# Shaping a minibinder against an EFR1 family ferredoxin

We begin with a helical minibinder of 87 residues, and how it sits on its target is an open question: the prediction cannot place it with any confidence. The target is an EFR1 family ferredoxin from Selenomonadaceae.

Here is the target: MVIYFSATGTNKYVAQELAKATGEAMLPLKDLVRNNKYDIKIADGENLGIVVPTYWEGLPSILLDYLEKVRFEFAGSNHYCYFVATYGCDYGNILSTAQKEFSKVGVHFDSLYAARFVDNWSPMFYLKDASRNRCAEENGEAETRRIVQQVLCKEKGHTMPNQ

And here is the starting design: GLKELFRKVFGGLISEEAIDLFVELAEAKTADERQKFRQKIVSILKFEDLIKMADRLAKKFRSGKVSYSEEKRLGGLIMNVVNHEFN

Here is the predicted structure of the unmutated complex.
């Protein structure tokens, strides 16, 4: 399954490309919150992907609020867990933060990825750009294809250093 | 502290009541309390008001009137409300 949060469509695009390639279901985080879905069961052989934007304070507060309430239940031991952050300028410490926060709810990521979508100015872009279809650009599409291949291969131990 | 930073950047743009609510949002310790303060904020601020706040923050950052860490702190609180209430 791919759980994603998308304000501007970029993360939805990334989640769609992952889901198309892997055959995984897409789960919008807002729908999980709205429907009070806090018991998440991952079947044996099923992957868990998390796809979120990088905000100024790191992880989106909607995800942090969700992690206060969620229980992840893994059936068996055959899982690939991965994290993808999208970013414009830099991703700071979001990957190490994600590992730390998800460990509190029993999730260990096999790999953590960051995908750059070349949008130069994050606050104005998120708030003034009402384009719900600005989910990708040429660089972001290439980064997404690379990450999709790494996930298809179930690459382990991949992470990027803090910026 | 944080209230004085809000006044410095957003004074004259939003009310003292709105500033107090953002400070309470930042200090809230549970998801339910944070949601309560977000709902209070949007009862007095429209989406366009949040856009105006982000624009002023950006201008003060570009002019050197706020630091990078101050911009991240304030921008993060604006996006907290936007992502939960408008997105």
């Amino acid at each position: 399954m791919v759980i994603y949060f998308s304000a501007t469509g970029t993360n939805k695009y990334v989640a769609q490309e992952l889901a198309k390639a892997t055959g995984e279901a897409m789960l919008p985080l807002k729908d999980l919150v709205r429907n009070n879905k806090y018991d998440i069961k991952i079947a044996d052989g099923e992957n868990l992907g998390i796809v979120v934007p990088t905000y100024w304070e790191g992880l989106p507060s909607i995800l942090l609020d969700y992690l206060e309430k969620v229980r992840f239940e893994f059936a068996g031991s055959n899982h690939y867990c991965y994290f993808v952050a999208t970013y414009g300028c830099d991703y700071g410490n979001i990957l190490s933060t994600a590992q730390k926060e998800f460990s509190k709810v029993g999730v260990h990521f096999d790999s953590l990825y960051a995908a750059r979508f070349v949008d130069n100015w994050s606050p104005m872009f998120y708030l003034k750009d009402a384009s719900r279809n600005r989910c990708a650009e040429e660089n972001g599409e290439a980064e997404t294809r690379r990450i999709v291949q790494q996930v298809l291969c179930k690459e382990k131990g991949h992470t990027m250093p803090n910026q | 502290g944080l209230k004085e930073l809000f006044r410095k950047v957003f004074g004259g743009l939003i009310s003292e009541e709105a500033i107090d609510l953002f400070v309470e949002l930042a200090e809230a310790k549970t998801a339910d309390e944070r949601q309560k303060f977000r709902q209070k904020i949007v009862s007095i601020l429209k989406f366009e008001d949040l856009i105006k706040m982000a624009d002023r923050l950006a201008k003060k950052f570009r002019s050197g009137k706020v630091s990078y860490s101050e911009e991240k702190r304030l921008g993060g609180l604006i996006m907290n409300v936007v992502n939960h209430e408008f997105n």

Every structure and every change in binding we discuss is computed, with nothing measured at the bench. Each variant is built on the best design so far, which we call the working design, and is compared with it. Substitutions are always in the binder.

## The binder's fifth helix and tail

We start with R34L, A54Q, L77F and H84D, and the predicted affinity declines. These substitutions span helices 3, 4 and 5. Neither design has a reliable placement, so contacts cannot tell us why. We keep the starting sequence.

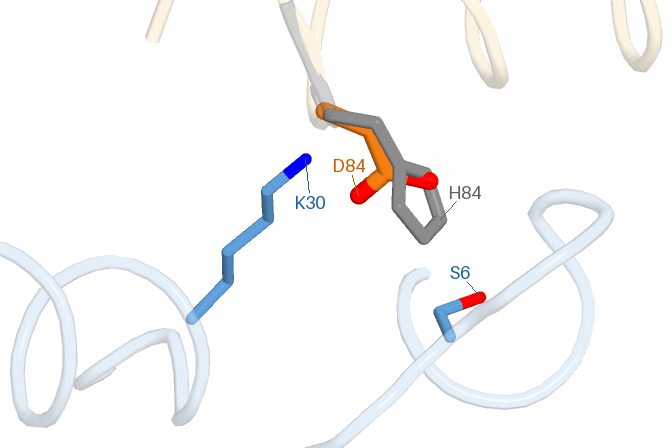
H84D near target S6 and K30, with the old binder laid onto the new pose; the old side chain is gray, the new one orange and the target residues blue. Throughout, dashed lines are the polar contacts of just the one model drawn; the discussion ignores those that don't recur across predictions.

With E71A, G76M and N87L included, the binder is expected to outbind the working design. A definite pose now appears. In helix 5, binder M76 lies against target Y55 and W56, while binder A71 grazes that tryptophan. In the tail, binder L87 rests on target A7, and its backbone hydrogen-bonds to target K30. Adding nonpolar surface beside two aromatic rings plausibly helps, though we cannot apportion the credit. All three substitutions go forward.

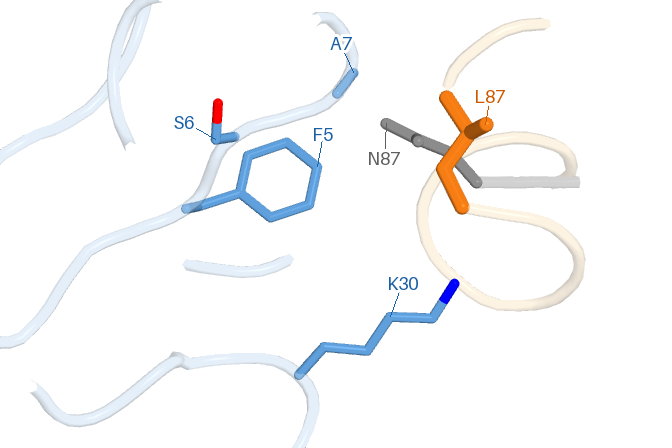
N87L beside target F5, S6, A7 and K30.

## The charged face of the binder's third helix

Modelled binding with A31Y and R62Y worsens sharply. Binder A31 sits against target D65, close enough for its backbone to hydrogen-bond to target E68. Binder R62, in helix 4, lies near the like charge of target K128. The variant has no dependable pose, so perhaps crowding by a tyrosine at 31 outweighs any relief from repulsion.

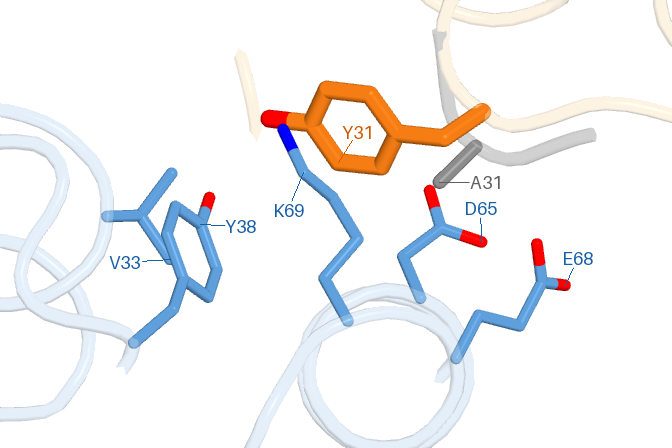
A31Y among target V33, Y38, D65, E68 and K69.

For R34N with E85D, the affinity prediction is a steep decline. Binder R34 forms salt bridges with target D65 and E68, whereas binder E85, in the tail, only brushes target K30. After the change, the placement is uncertain. A short, neutral asparagine cannot make those bridges, so it is the likelier culprit.

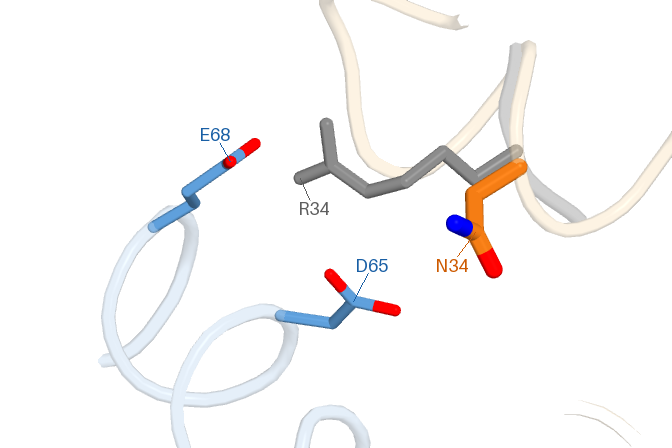
R34N facing target D65 and E68.

Carrying R38K and E85V, the binder is predicted to underperform the working design. Binder R38, one turn along helix 3, also pairs with target D65, and again the variant cannot be placed reliably. Lysine keeps the charge, so arginine's reach and forked tip may matter, but the valine could also be responsible.

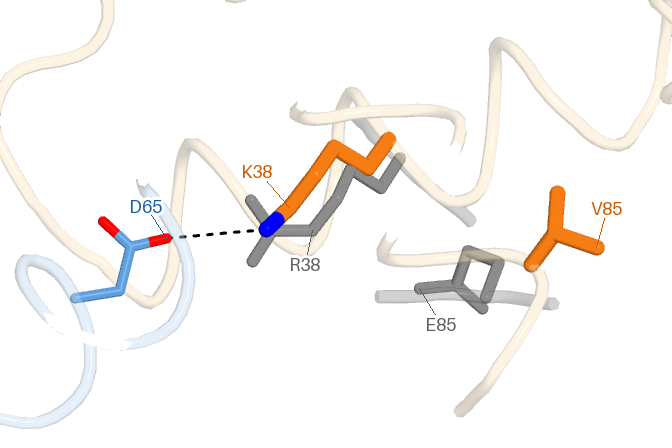
R38K and E85V, shown with target D65.

## Around the target's aromatic residues

Computed binding with D32F, A58L, K72H and N83I falls a long way. Binder A58 has no lasting contact, but the other three make polar ones: D32 pairs with target K69, K72 hydrogen-bonds to the backbone of target W56, and N83 hydrogen-bonds to target Y55. The variant has no settled pose. Phenylalanine and isoleucine cannot supply such side-chain bonds, and histidine may be too short.

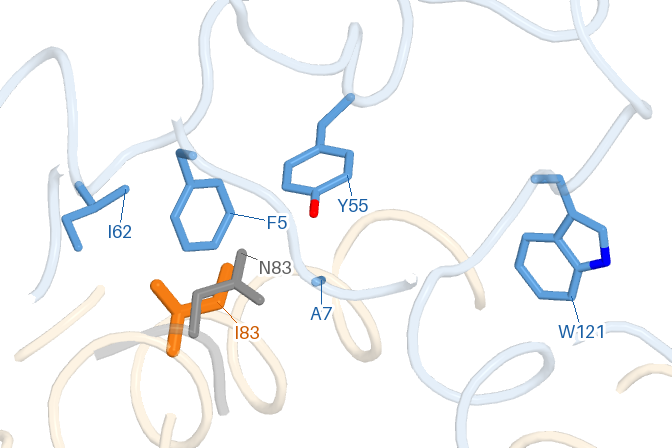
N83I among target F5, A7, Y55, I62 and W121.

Now take F61L, K72Y and E85R: predicted affinity drops below the working design's. Binder Y72 still leans on target W56 but lacks the lysine's hydrogen bond. Binder L61 just reaches target M124, and binder R85 finds no steady partner. Binder L87 also trades target A7 and K30 for V33, so the cost could lie at position 72 or in the tail.

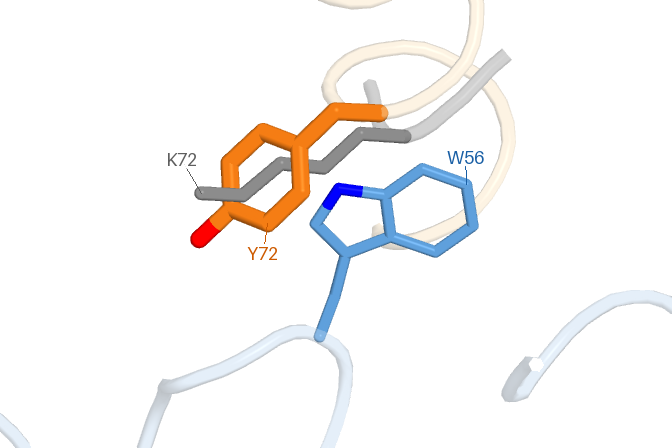
K72Y next to target W56.

Given D55E and A58M, we expect the binder to outbind the working design. Both are in helix 4. Position 55 exchanges a salt bridge with target K128 for packing against target M124. At 58, where alanine made no steady contact, methionine reaches target W56 and W121. The added packing seems to be worth more than the lost bridge, and we keep the pair.

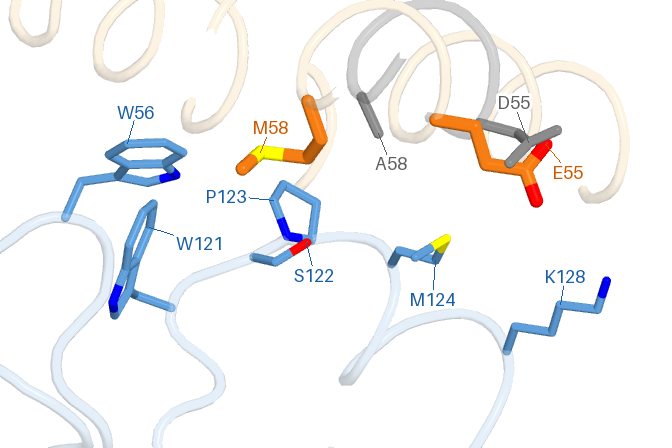
A58M and D55E with target W56, W121, M124 and K128.

Predicted binding with N83D and F86E improves greatly. Binder D83 retains the asparagine's packing on target F5 and Y55 and its hydrogen bond to that tyrosine, and adds a backbone bond to target K30. Position 86 moves from skimming target K30 to skimming target R34. Binder N80 and E85 gain hydrogen bonds to target S61 and K30 respectively, while binder H84 and L87 lose theirs. Extra negative charge may suit this basic part of the target. Both substitutions join the working design.

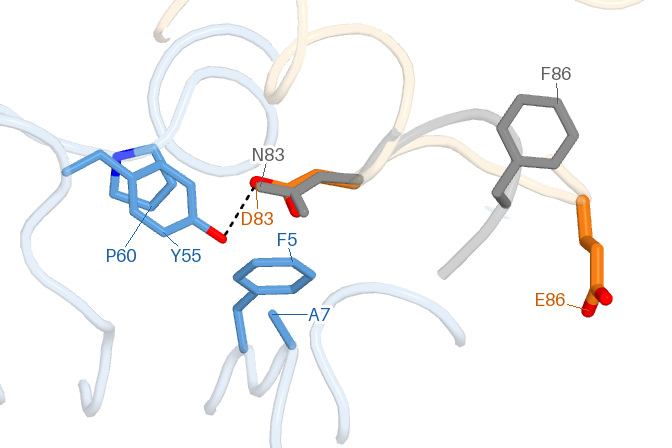
N83D and F86E, shown with target F5, A7, Y55 and P60.

## The binder's tail and neighbouring helices

With R38A, R62Q and L87V, the computed affinity shows a large decline. Alanine removes the salt bridge to target D65. Binder L87, which by now rests on target V33 and R34, becomes a shorter valine that hardly reaches target K30. Position 62 has no steady contact either way, so those two losses are the natural suspects.

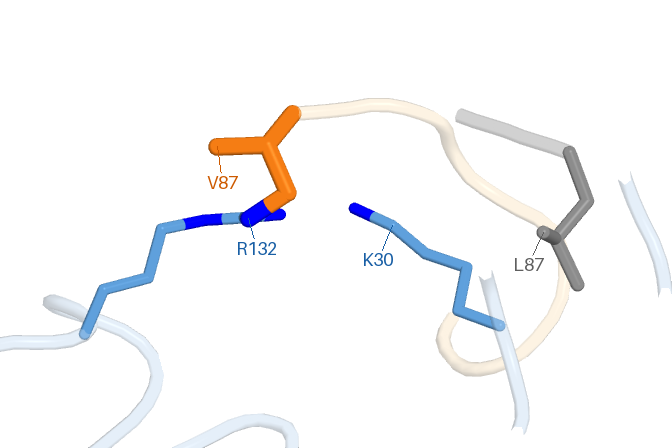
L87V with target K30 and R132, the old binder laid onto the new pose.

When F61Y, V82L and D83N are included, the binder is predicted to fall far short of the working design. Binder Y61 and L82 make no stable contact, and the old valine's light touch on target K30 is gone. Binder N83 still bonds to target Y55, but loses the charge and the backbone bond to target K30. That supports a role for aspartate at 83 without isolating it.

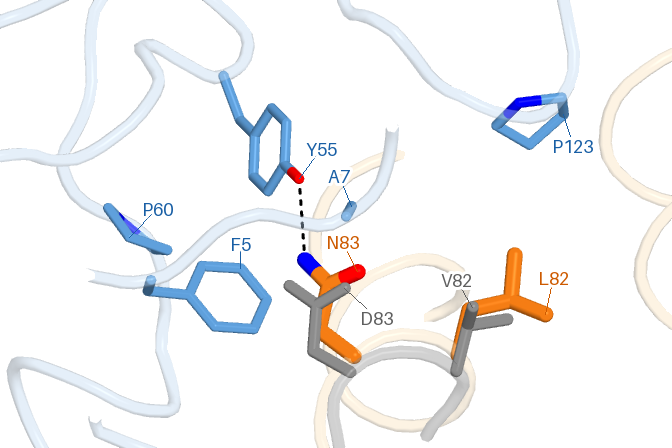
D83N and V82L, shown with target F5, A7, Y55, P60 and P123.

Modelled binding with A71W, M76Y, V82Q and D83M weakens considerably. The new rings at 71 and 76 still contact target W56, binder Y76 even bonds to the backbone of target L59, and binder Q82 grazes target W121. But binder M83 loses the hydrogen bond to target Y55, and binder K72 leaves the backbone of target W56 for a salt bridge with target E57. The new contacts apparently do not repay the old.

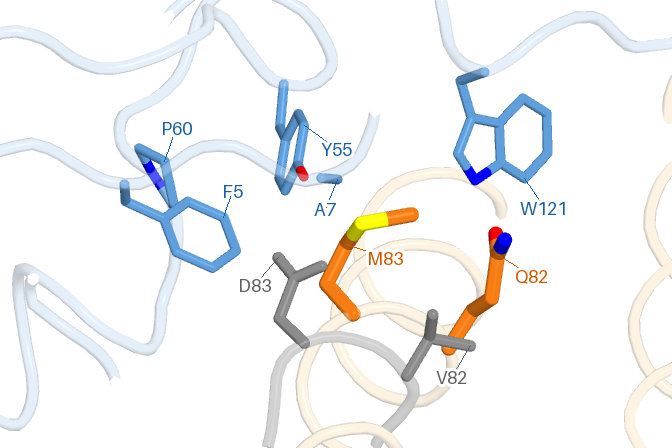
D83M and V82Q among target F5, A7, Y55, P60 and W121.

For A31S, A54L, R62K and M79F, the prediction is a decline in affinity. Binder S31 preserves alanine's contacts, position 54 shifts its light touch from target P123 to M124, and position 62 stays unengaged. Binder F79 adds target W56 and S122 to methionine's contacts with target Y55 and P123, while binder N80 loses its bond to target S61. These contacts offer no clear explanation.

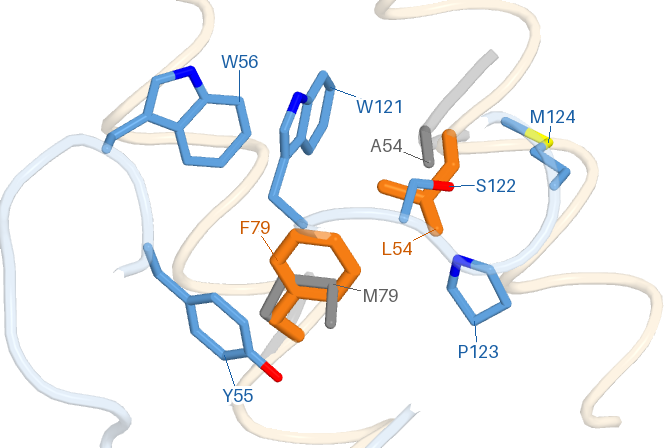
M79F and A54L with target Y55, W56, W121, P123 and M124.

## The target's tryptophans and acidic patch

With D32E, M58S and Y68H in place, the binder is expected to trail the working design. Binder E32 keeps the bridge to target K69, and binder H68, like the tyrosine, lies against target W56. Serine at 58, however, no longer reaches that tryptophan, which fits the idea that this position benefits from a long nonpolar side chain.

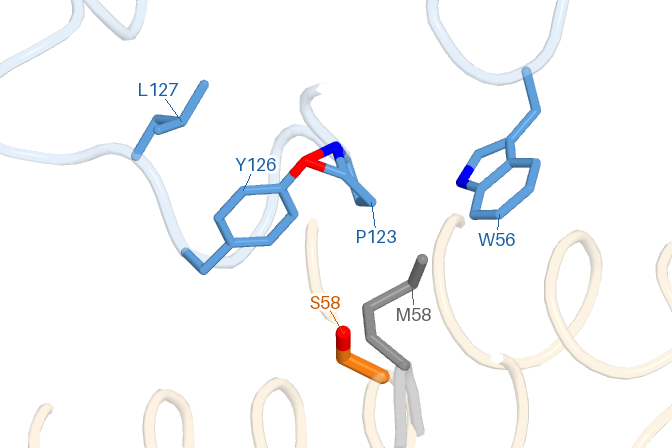
M58S near target W56, P123, Y126 and L127.

Computed binding with R38M and F61A gets much worse. Methionine has length but no charge, and the salt bridge to target D65 dwindles to a glancing contact. Binder position 61 has no steady target contact in either design, although removing its ring could disturb the binder's own packing.

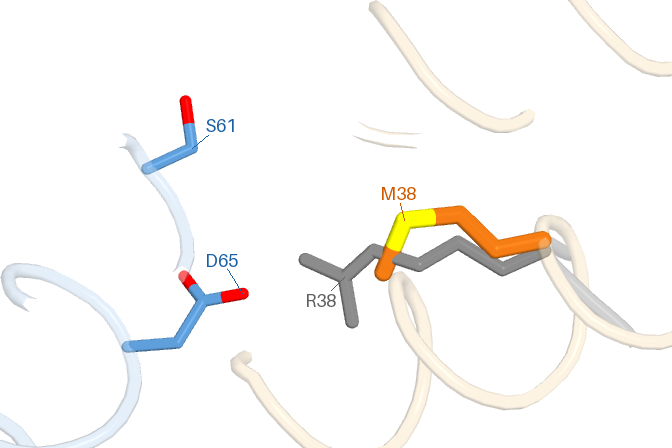
R38M beside target S61 and D65.

The affinity prediction for R34H with R38K is a major decline. Both arginines that bridge to the target's acidic patch, D65 and E68, are replaced, and the pose becomes uncertain. Histidine is mostly neutral at physiological pH, and the lysine's charge appears insufficient to hold this face in place.

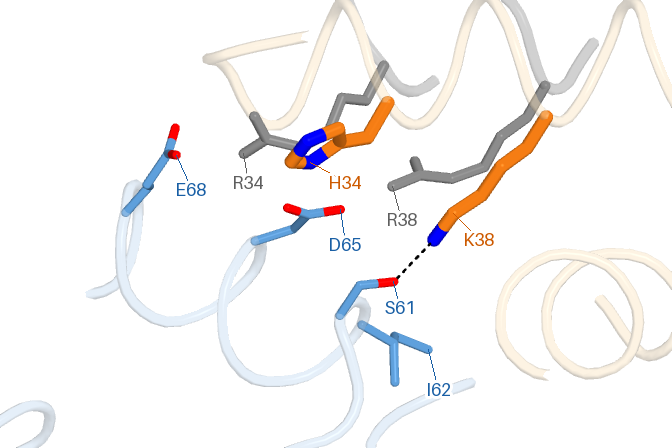
R38K and R34H facing target S61, I62, D65 and E68.

## The periphery and the rim around target W56

With G1S, E24Q, I51V and V66I included, the binder is predicted to outbind the working design. None of these positions, in two loops and helices 2 and 4, contacts the target steadily before or after. Elsewhere, binder Y68 gains a hydrogen bond to the backbone of target W56, binder M76 reaches target G58, and binder H84 swaps packing for a hydrogen bond with target S61. The effect is presumably indirect, and we carry all four forward.

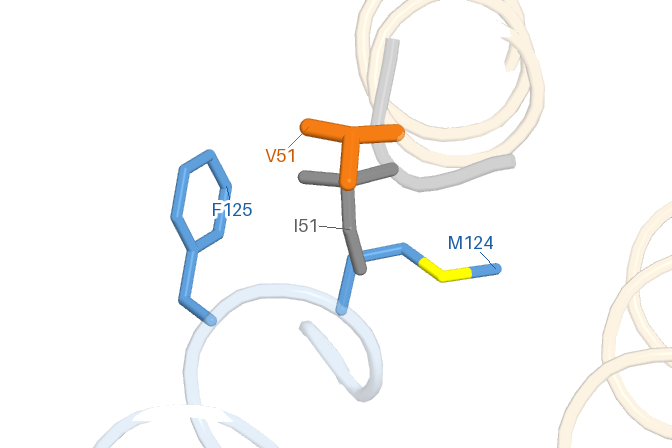
I51V, shown with target M124 and F125.

Predicted binding with R62H and A71R worsens greatly. Position 62 still has no steady contact. Where binder A71 sat against target W56, arginine only grazes it, and binder M58 and F61 lose their packing on that ring too. A long, charged side chain may disrupt this cluster, and a new bridge from binder E86 to target R34 does not compensate.

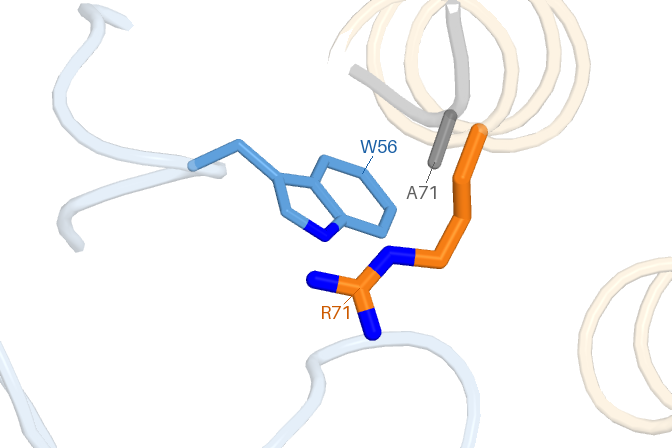
A71R next to target W56.

## The whole interface

The best design overall is the one completed by G1S, E24Q, I51V and V66I, which also carries D55E, A58M, E71A, G76M, N83D, F86E and N87L. It is predicted to bind far better than the starting design, and its interface is modelled with confidence.

Here is its sequence: SLKELFRKVFGGLISEEAIDLFVQLAEAKTADERQKFRQKIVSILKFEDLVKMAERLMKKFRSGKISYSEAKRLGMLIMNVVDHEEL

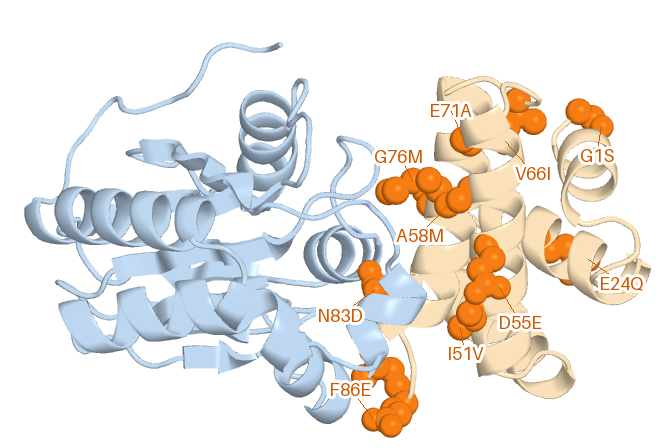
The final complex, with the target pale blue, the binder pale orange and the side chains that differ from the start as orange spheres.

So what does this target want? The substitutions always came in groups, so each preference is an inference. Around target Y55, W56 and W121, the predictions favor flexible nonpolar packing from methionines at binder 58, 76 and 79, with a small alanine at 71. Binder F61 adds packing, and binder Y68 and K72 both cover target W56 and hydrogen-bond to its backbone.

Opposite target D65, E68 and K69, they favor complementary charges: arginines at binder 34 and 38, an acid at 32, and a small residue at 31. Toward the binder's tail, they favor an aspartate at 83 bonded to target Y55, introduced together with glutamate at 86, a histidine at 84 bonded to target S61 and I62, and a leucine at 87 lying across target K30, V33 and R34.

The predictions argue against replacing either arginine, putting bulk at binder 31 or 71, shortening 58 or 87, and giving up the hydrogen bonds at 72 and 83 for more hydrophobic surface.